# Mutating a minibinder against a Zn-dependent protease from Ahrensia

The target was a Zn-dependent protease from Ahrensia, or possibly one domain of it.

Target sequence: MAIEDTTKDWADRFAPDITTLEGIAHLAYAALPQEFRTLTANVPIHISEFPSEDITDDLGLESPFDILGLFEGEGASGKWTPGKKSSGNKLTLFRRAILDYWCENDETLHDIITHIIINELGMHYGLSEIQIADIENALD

Starting minibinder: SILKDEKASLLNDIIGMRANPNEKILKYDLEYIKRIVEKLKKRYEKAGEFDEELFERFEKALEQYIEFYKEYKEAERKRRQ

Every structure and every effect on binding described here was predicted by computer, and none was measured.

## Trial 1: L3E and E6P

The calculation was indifferent to L3E with E6P, so the starting design remained the incumbent. In the binder's N-terminal loop, E3 kept the backbone hydrogen bond to target R13 but lost the leucine's contact with target D9. In helix 1, P6 lay against target W102 as the glutamate had, suggesting that this contact did not need a charge.

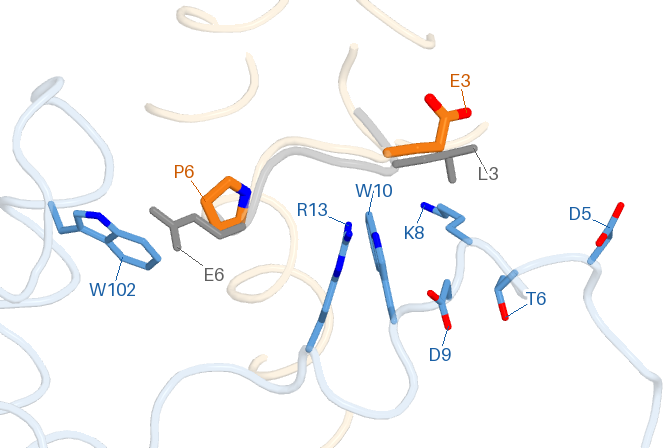
L3E and E6P near target D9, R13 and W102, with old side chains in gray, new ones in orange and target residues in blue. Each close-up shows one of several predicted models, with close polar atoms joined by dashes; only those that persist from model to model count as bonds in the text.

## Trial 2: I2V and K7R

I2V with K7R was favored by the calculation, and both mutations were carried forward. In helix 1, K7 had hydrogen-bonded to the backbone of target W102 and N105. R7 kept those bonds and also reached the backbone of target E107, though it lost touch with C103. Arginine's broad guanidinium group can serve several carbonyls at once, a plausible source of the gain. Loop residue I2 had only grazed target W10, and V2 made no lasting contact, but neither mutation was tested alone.

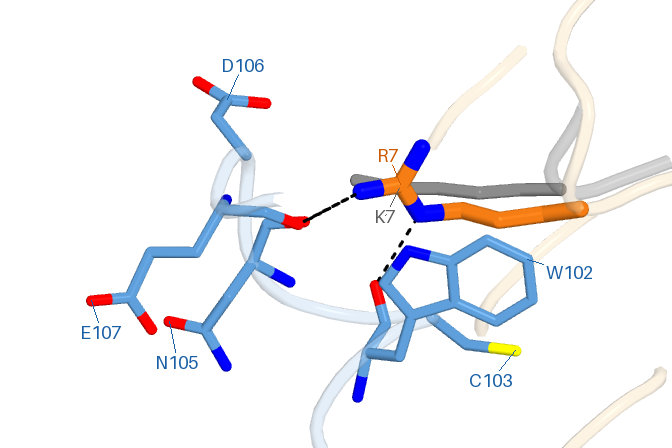
K7R beside target W102, N105 and E107.

## Trial 3: L11Y, Y32L and L40T

Together, L11Y, Y32L and L40T were strongly disfavored. The variant could not be placed reliably, leaving only the old contacts as evidence. In helix 2, Y32 had rested against target F65, R96 and L99, and L40 against target C103; a smaller leucine and a polar threonine may have covered these surfaces poorly. L11, in helix 1, had merely brushed target A11.

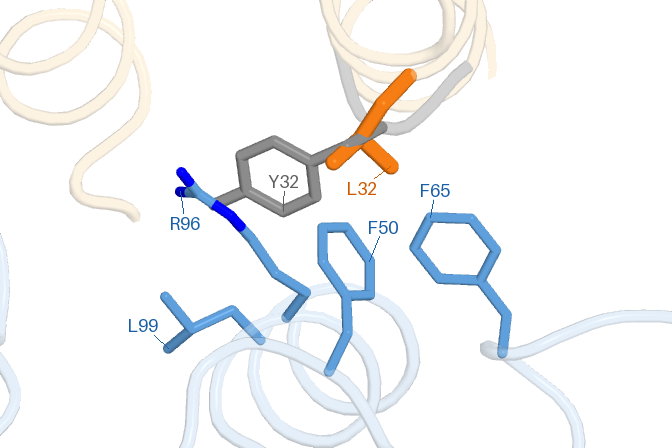
Y32L laid onto the incumbent's pose, with target F50, F65, R96 and L99.

## Trial 4: D5I and Y28P

Pairing D5I with Y28P gave a variant that the calculation heavily disfavored and could not dock with confidence. Binder D5, in the loop, had hardly met target W10, whereas Y28 had covered target F50 and P64. Proline removes that aromatic ring and lacks the amide hydrogen a helix uses, so it probably harmed both the contact and helix 2.

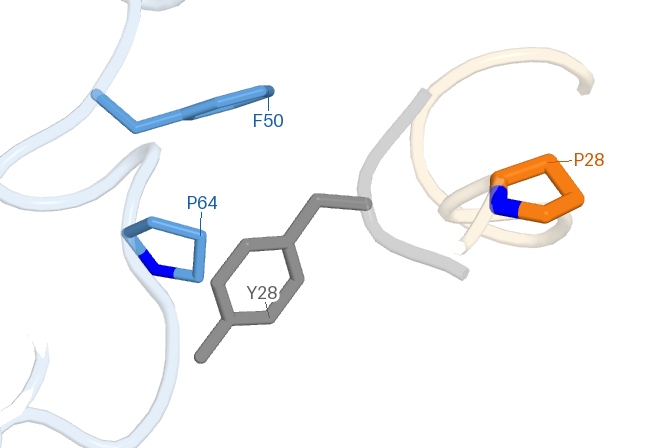
Y28P superimposed on the incumbent's pose, near target F50 and P64.

## Trial 5: D13E and Y28W

D13E and Y28W were jointly neither favored nor disfavored, and the incumbent stayed. In helix 1, E13 preserved the aspartate's salt bridges to target R95 and R96 and its contact with A15. The larger ring of W28 still met target F50 and P64 and extended to T56. Contacts elsewhere came and went, perhaps cancelling out: binder L10 gained target A15, while binder Y32 lost target L99.

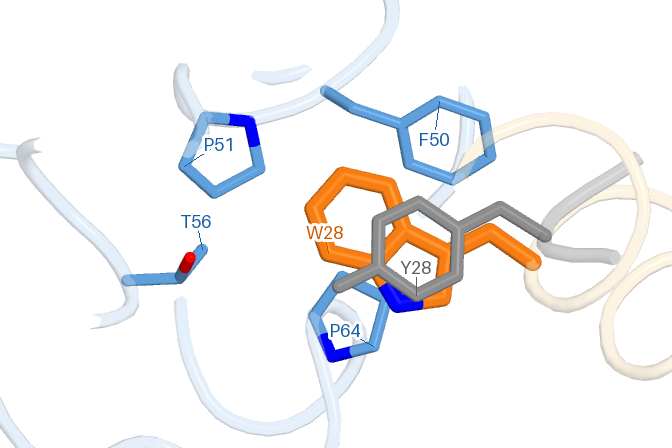
Y28W among target F50, P51, T56 and P64.

## Trial 6: K4N, E6P and Y28W

With K4N, E6P and Y28W combined, the calculation favored the variant, which became the incumbent. W28 again added target T56 to F50 and P64, and neighboring binder D29 now touched F50 too. P6 retained the glutamate's contacts with target W10 and W102, while loop residue N4 only skimmed W10.

Wider aromatic coverage and a proline stiffening the start of helix 1 may both have helped. However, each had appeared in a trial that made no difference, so neither could be credited alone.

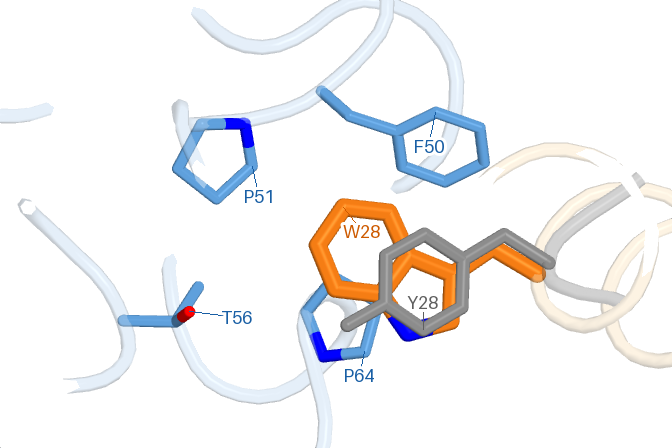
Y28W facing target F50, T56 and P64.

## Trial 7: P6L and S9L

P6L with S9L was disfavored by a wide margin. In helix 1, the small S9 had nestled against target W10 and R13, forming a main-chain hydrogen bond with W10. L9 lost these interactions and met target A15 and L99 instead, while L6 kept target W102 but exchanged W10 for C103. Binder L10 also lost target L99 and W102, suggesting that the added bulk had pushed this stretch of helix out of place.

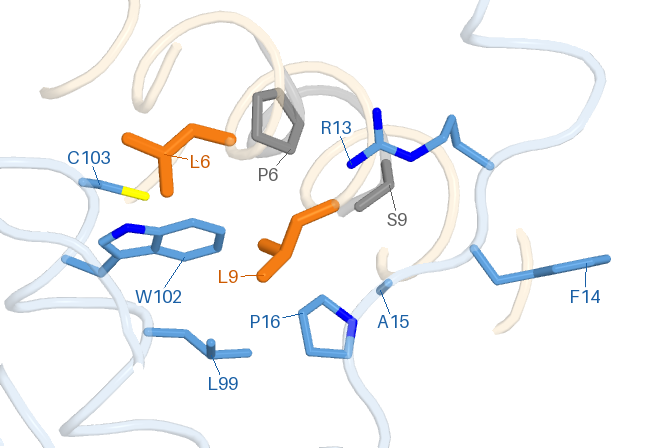
S9L and P6L with target R13, A15, L99, W102 and C103.

## Trial 8: L10A and K24M

The next mutations, L10A and K24M, were disfavored by the calculation. L10 had supplied a hydrophobic contact from helix 1 to target L99 and W102; the short alanine only brushed target A15 and C103. In helix 2, M24 remained against target E53 but could not form the lysine's salt bridge. Either loss could account for the outcome.

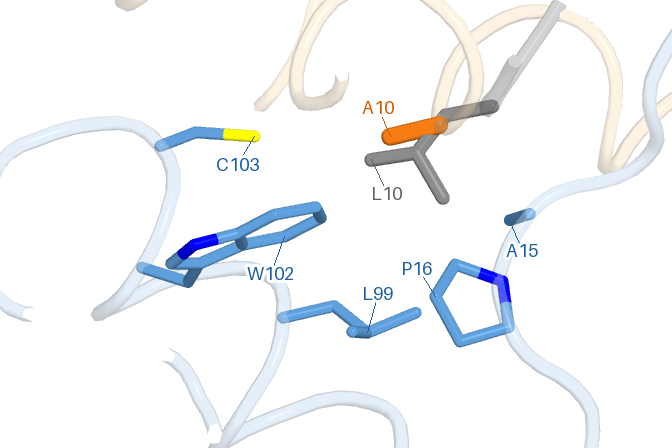
L10A near target A15, L99, W102 and C103.

## Trial 9: P6M, K24Y and K39Y

A variant carrying P6M, K24Y and K39Y was sharply disfavored. Both lysines had formed salt bridges from helix 2, K24 with target E53 and K39 with target D100 and E104. The tyrosines still touched those residues, and Y24 added a hydrogen bond to the backbone of target P51, but neutral rings apparently could not replace the charge pairing. M6 kept target W102 and lost W10, another possible cost.

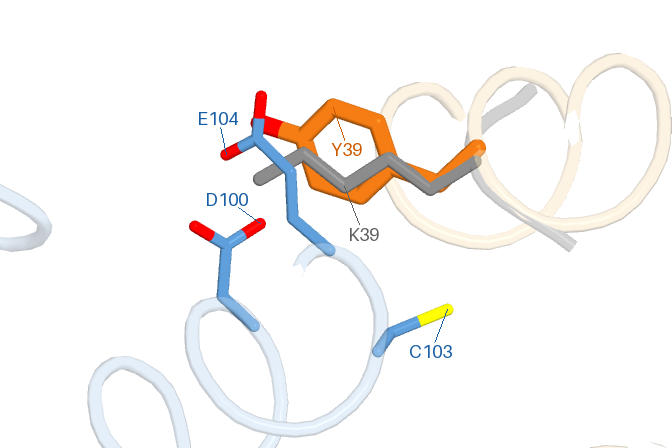
K39Y against target D100, C103 and E104.

## Trial 10: A8I and R43F

When A8I and R43F were introduced, the calculation strongly disfavored the result. From helix 2, R43 had formed a salt bridge with target D106 and hydrogen bonds to the backbone of C103 and N105. A phenylalanine side chain can do neither, and F43 found no stable contact, which was probably the larger loss. In helix 1, I8 stayed on target W10 but traded A11 for R13. Binder R7 also lost its bond to target E107.

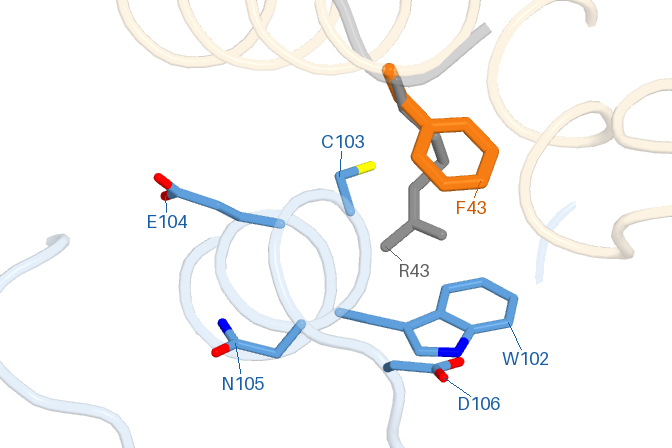
R43F beside target C103, N105 and D106.

## Trial 11: R7K, Y32K and L40D

R7K, Y32K and L40D were heavily disfavored as a set, and no dependable binding pose emerged. R7K removed the arginine that had reached target E107, although the starting design had docked with lysine there, making the other mutations likelier causes. Y32K put a positive charge where a ring had met target F65 and the positive R96, and L40D put a carboxylate where leucine had covered target C103.

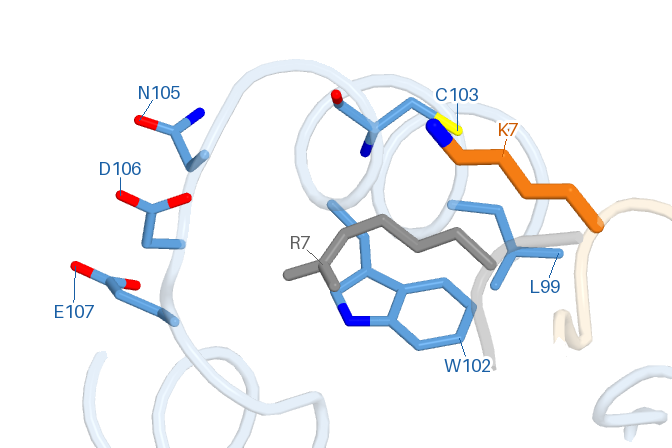
R7K laid onto the incumbent's pose, with target W102, N105 and E107.

## Trial 12: D5E and S9Y

For D5E with S9Y, the calculation favored the incumbent over the variant. Y9 hydrogen-bonded to target R13 and lay against R13 and F14, but gave up the serine's contact and main-chain bond with target W10. As with leucine, a larger residue here seemed to prevent a close backbone approach. In the loop, E5 lost only a glancing contact with target W10.

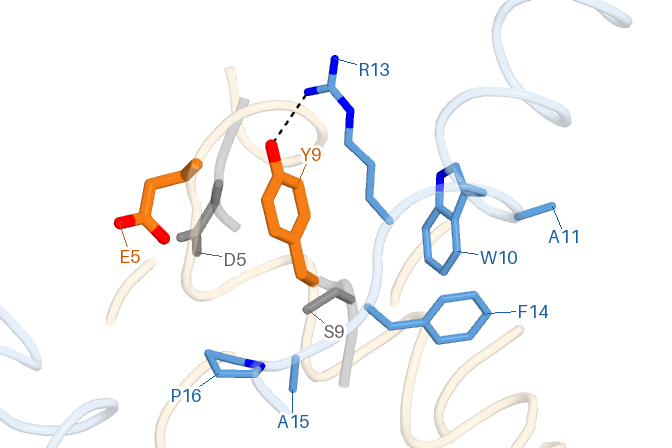
S9Y and D5E near target W10, R13 and F14.

## Trial 13: N12G and L40P

N12G combined with L40P was strongly disfavored, and its position on the target was uncertain. Binder N12 had hydrogen-bonded to the backbone of target A11 and R13; glycine removed that side chain and may have loosened helix 1. Proline replaced the leucine resting on target C103 and probably distorted helix 2.

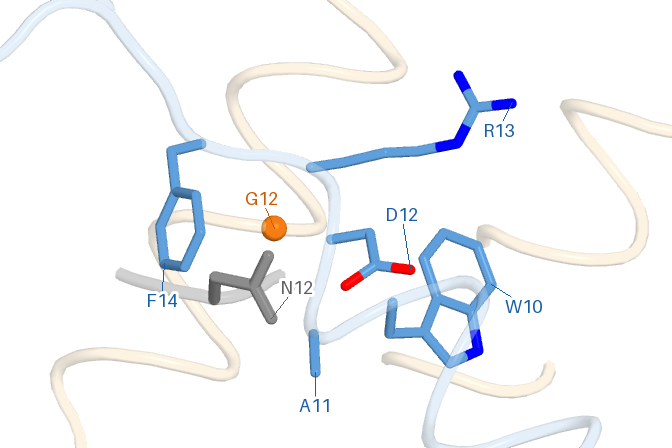
N12G with target W10, A11 and R13.

## Trial 14: N4L, S9F and R35M

Given N4L, S9F and R35M, the calculation greatly disfavored the variant and produced no trustworthy complex. R35, in helix 2, had lain against target F65 and formed a salt bridge with D100, which methionine cannot do. S9F again put bulk where serine had approached target W10 closely. Both seemed likelier causes than the loss of N4, which had scarcely reached W10.

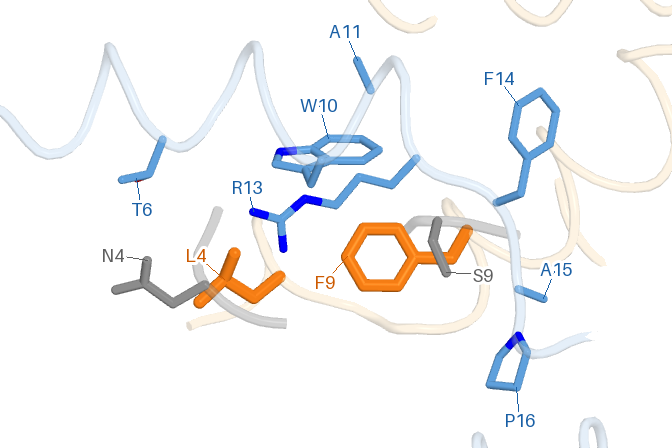
S9F and N4L near target W10, R13 and F14.

## Trial 15: K24W and R35K

The pair K24W and R35K was also strongly disfavored. W24 spread across target S52, E53, T56 and P64 but lost the salt bridge to E53. K35 kept its charge yet only grazed target D100 and no longer met F65, hinting that arginine's reach and shape mattered. The binder as a whole shifted, and its R7 lost the hydrogen bonds to target W102 and N105, so the disruption extended well beyond the mutated sites.

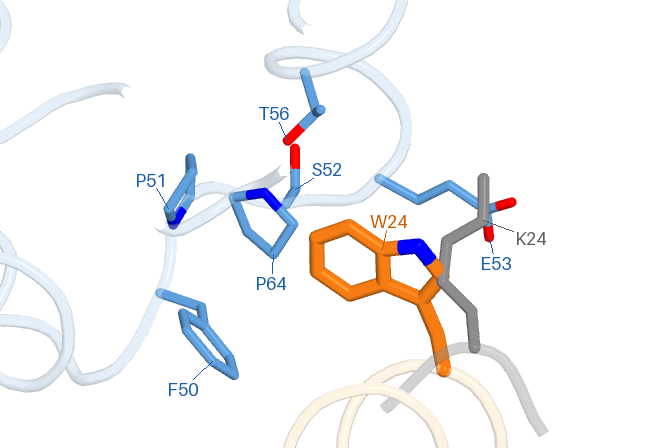
K24W among target S52, E53, T56 and P64.

## Trial 16: S1N and N4K

S1N with N4K left the calculation without a preference, and the incumbent was retained. Neither S1 nor N1 engaged the target consistently. Restoring K4 added a backbone hydrogen bond to target W10 with no evident benefit, suggesting that the choice between lysine and asparagine in this loop mattered little.

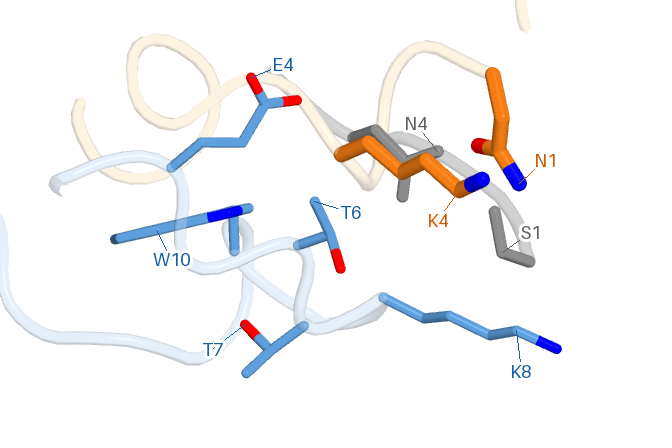
N4K and S1N near target T6, T7, K8 and W10.

## Trial 17: A8P and D13E

A8P with D13E was favored by the calculation, and both mutations joined the incumbent. E13 again kept the salt bridges to target R95 and R96, and P8 retained target W10 while losing A11. Elsewhere, binder L3 gained a main-chain hydrogen bond with target D9, binder P6 met target R13, and binder E31 hydrogen-bonded to target S63, although binder W28 lost target T56.

Contacts at the mutated sites did not explain the gain. Proline may have settled the first turn of helix 1 and the adjoining loop, but it was never tested alone.

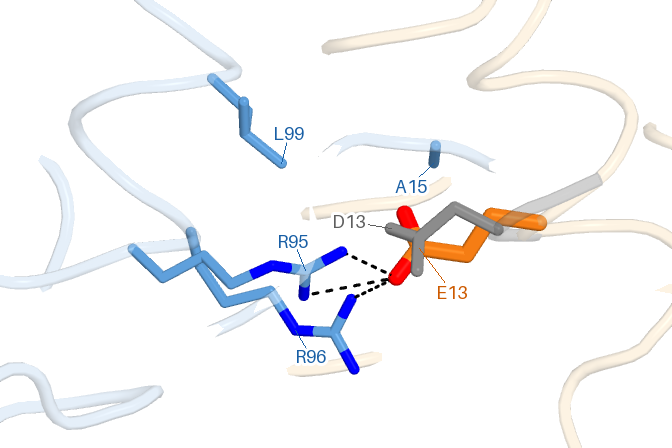
D13E beside target A15, R95 and R96.

## The final design

The variant from trial 17 was the best overall, and the calculation strongly favored it over the start, with a confidently predicted interface. It carried I2V, K4N, E6P, K7R, A8P, D13E and Y28W.

Final sequence: SVLNDPRPSLLNEIIGMRANPNEKILKWDLEYIKRIVEKLKKRYEKAGEFDEELFERFEKALEQYIEFYKEYKEAERKRRQ

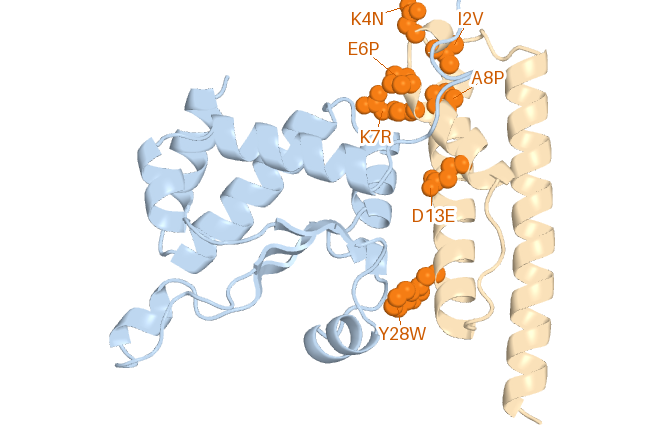
The final complex, with the target in pale blue, the binder in pale orange and side chains that differ from the start as orange spheres.

## What this target wants from a binder

Because mutations were always tested in groups, preferences at single positions were inferred. In helix 1, the predictions favored arginine at 7 for the backbone of target W102, N105 and E107, a small serine at 9 beside target W10, and leucine at 10 against target L99 and W102. The favored designs also kept asparagine at 12 for backbone hydrogen bonds and an acid at 13 facing target R95 and R96. Prolines were accommodated at 6 and 8, where the helix began.

In helix 2, the predictions favored aromatic rings at 28, against target F50 and P64, and at 32, against target F65 and R96, with hydrophobic I36 and L40 over target C103. Positive side chains matched the target's acids: K24 with E53, R35 with D100, K39 with D100 and E104, and R43 with D106. Binder D29 paired with target R96, and binder E53, L54 and R57 in helix 3 lay against target W10, though these positions went untested.

The predictions argued against combinations that enlarged position 9, trimmed 10 or 32, made 40 polar, removed the positive charges of helix 2 or put proline within it. Added hydrophobic contact did not appear to compensate for lost salt bridges and backbone hydrogen bonds.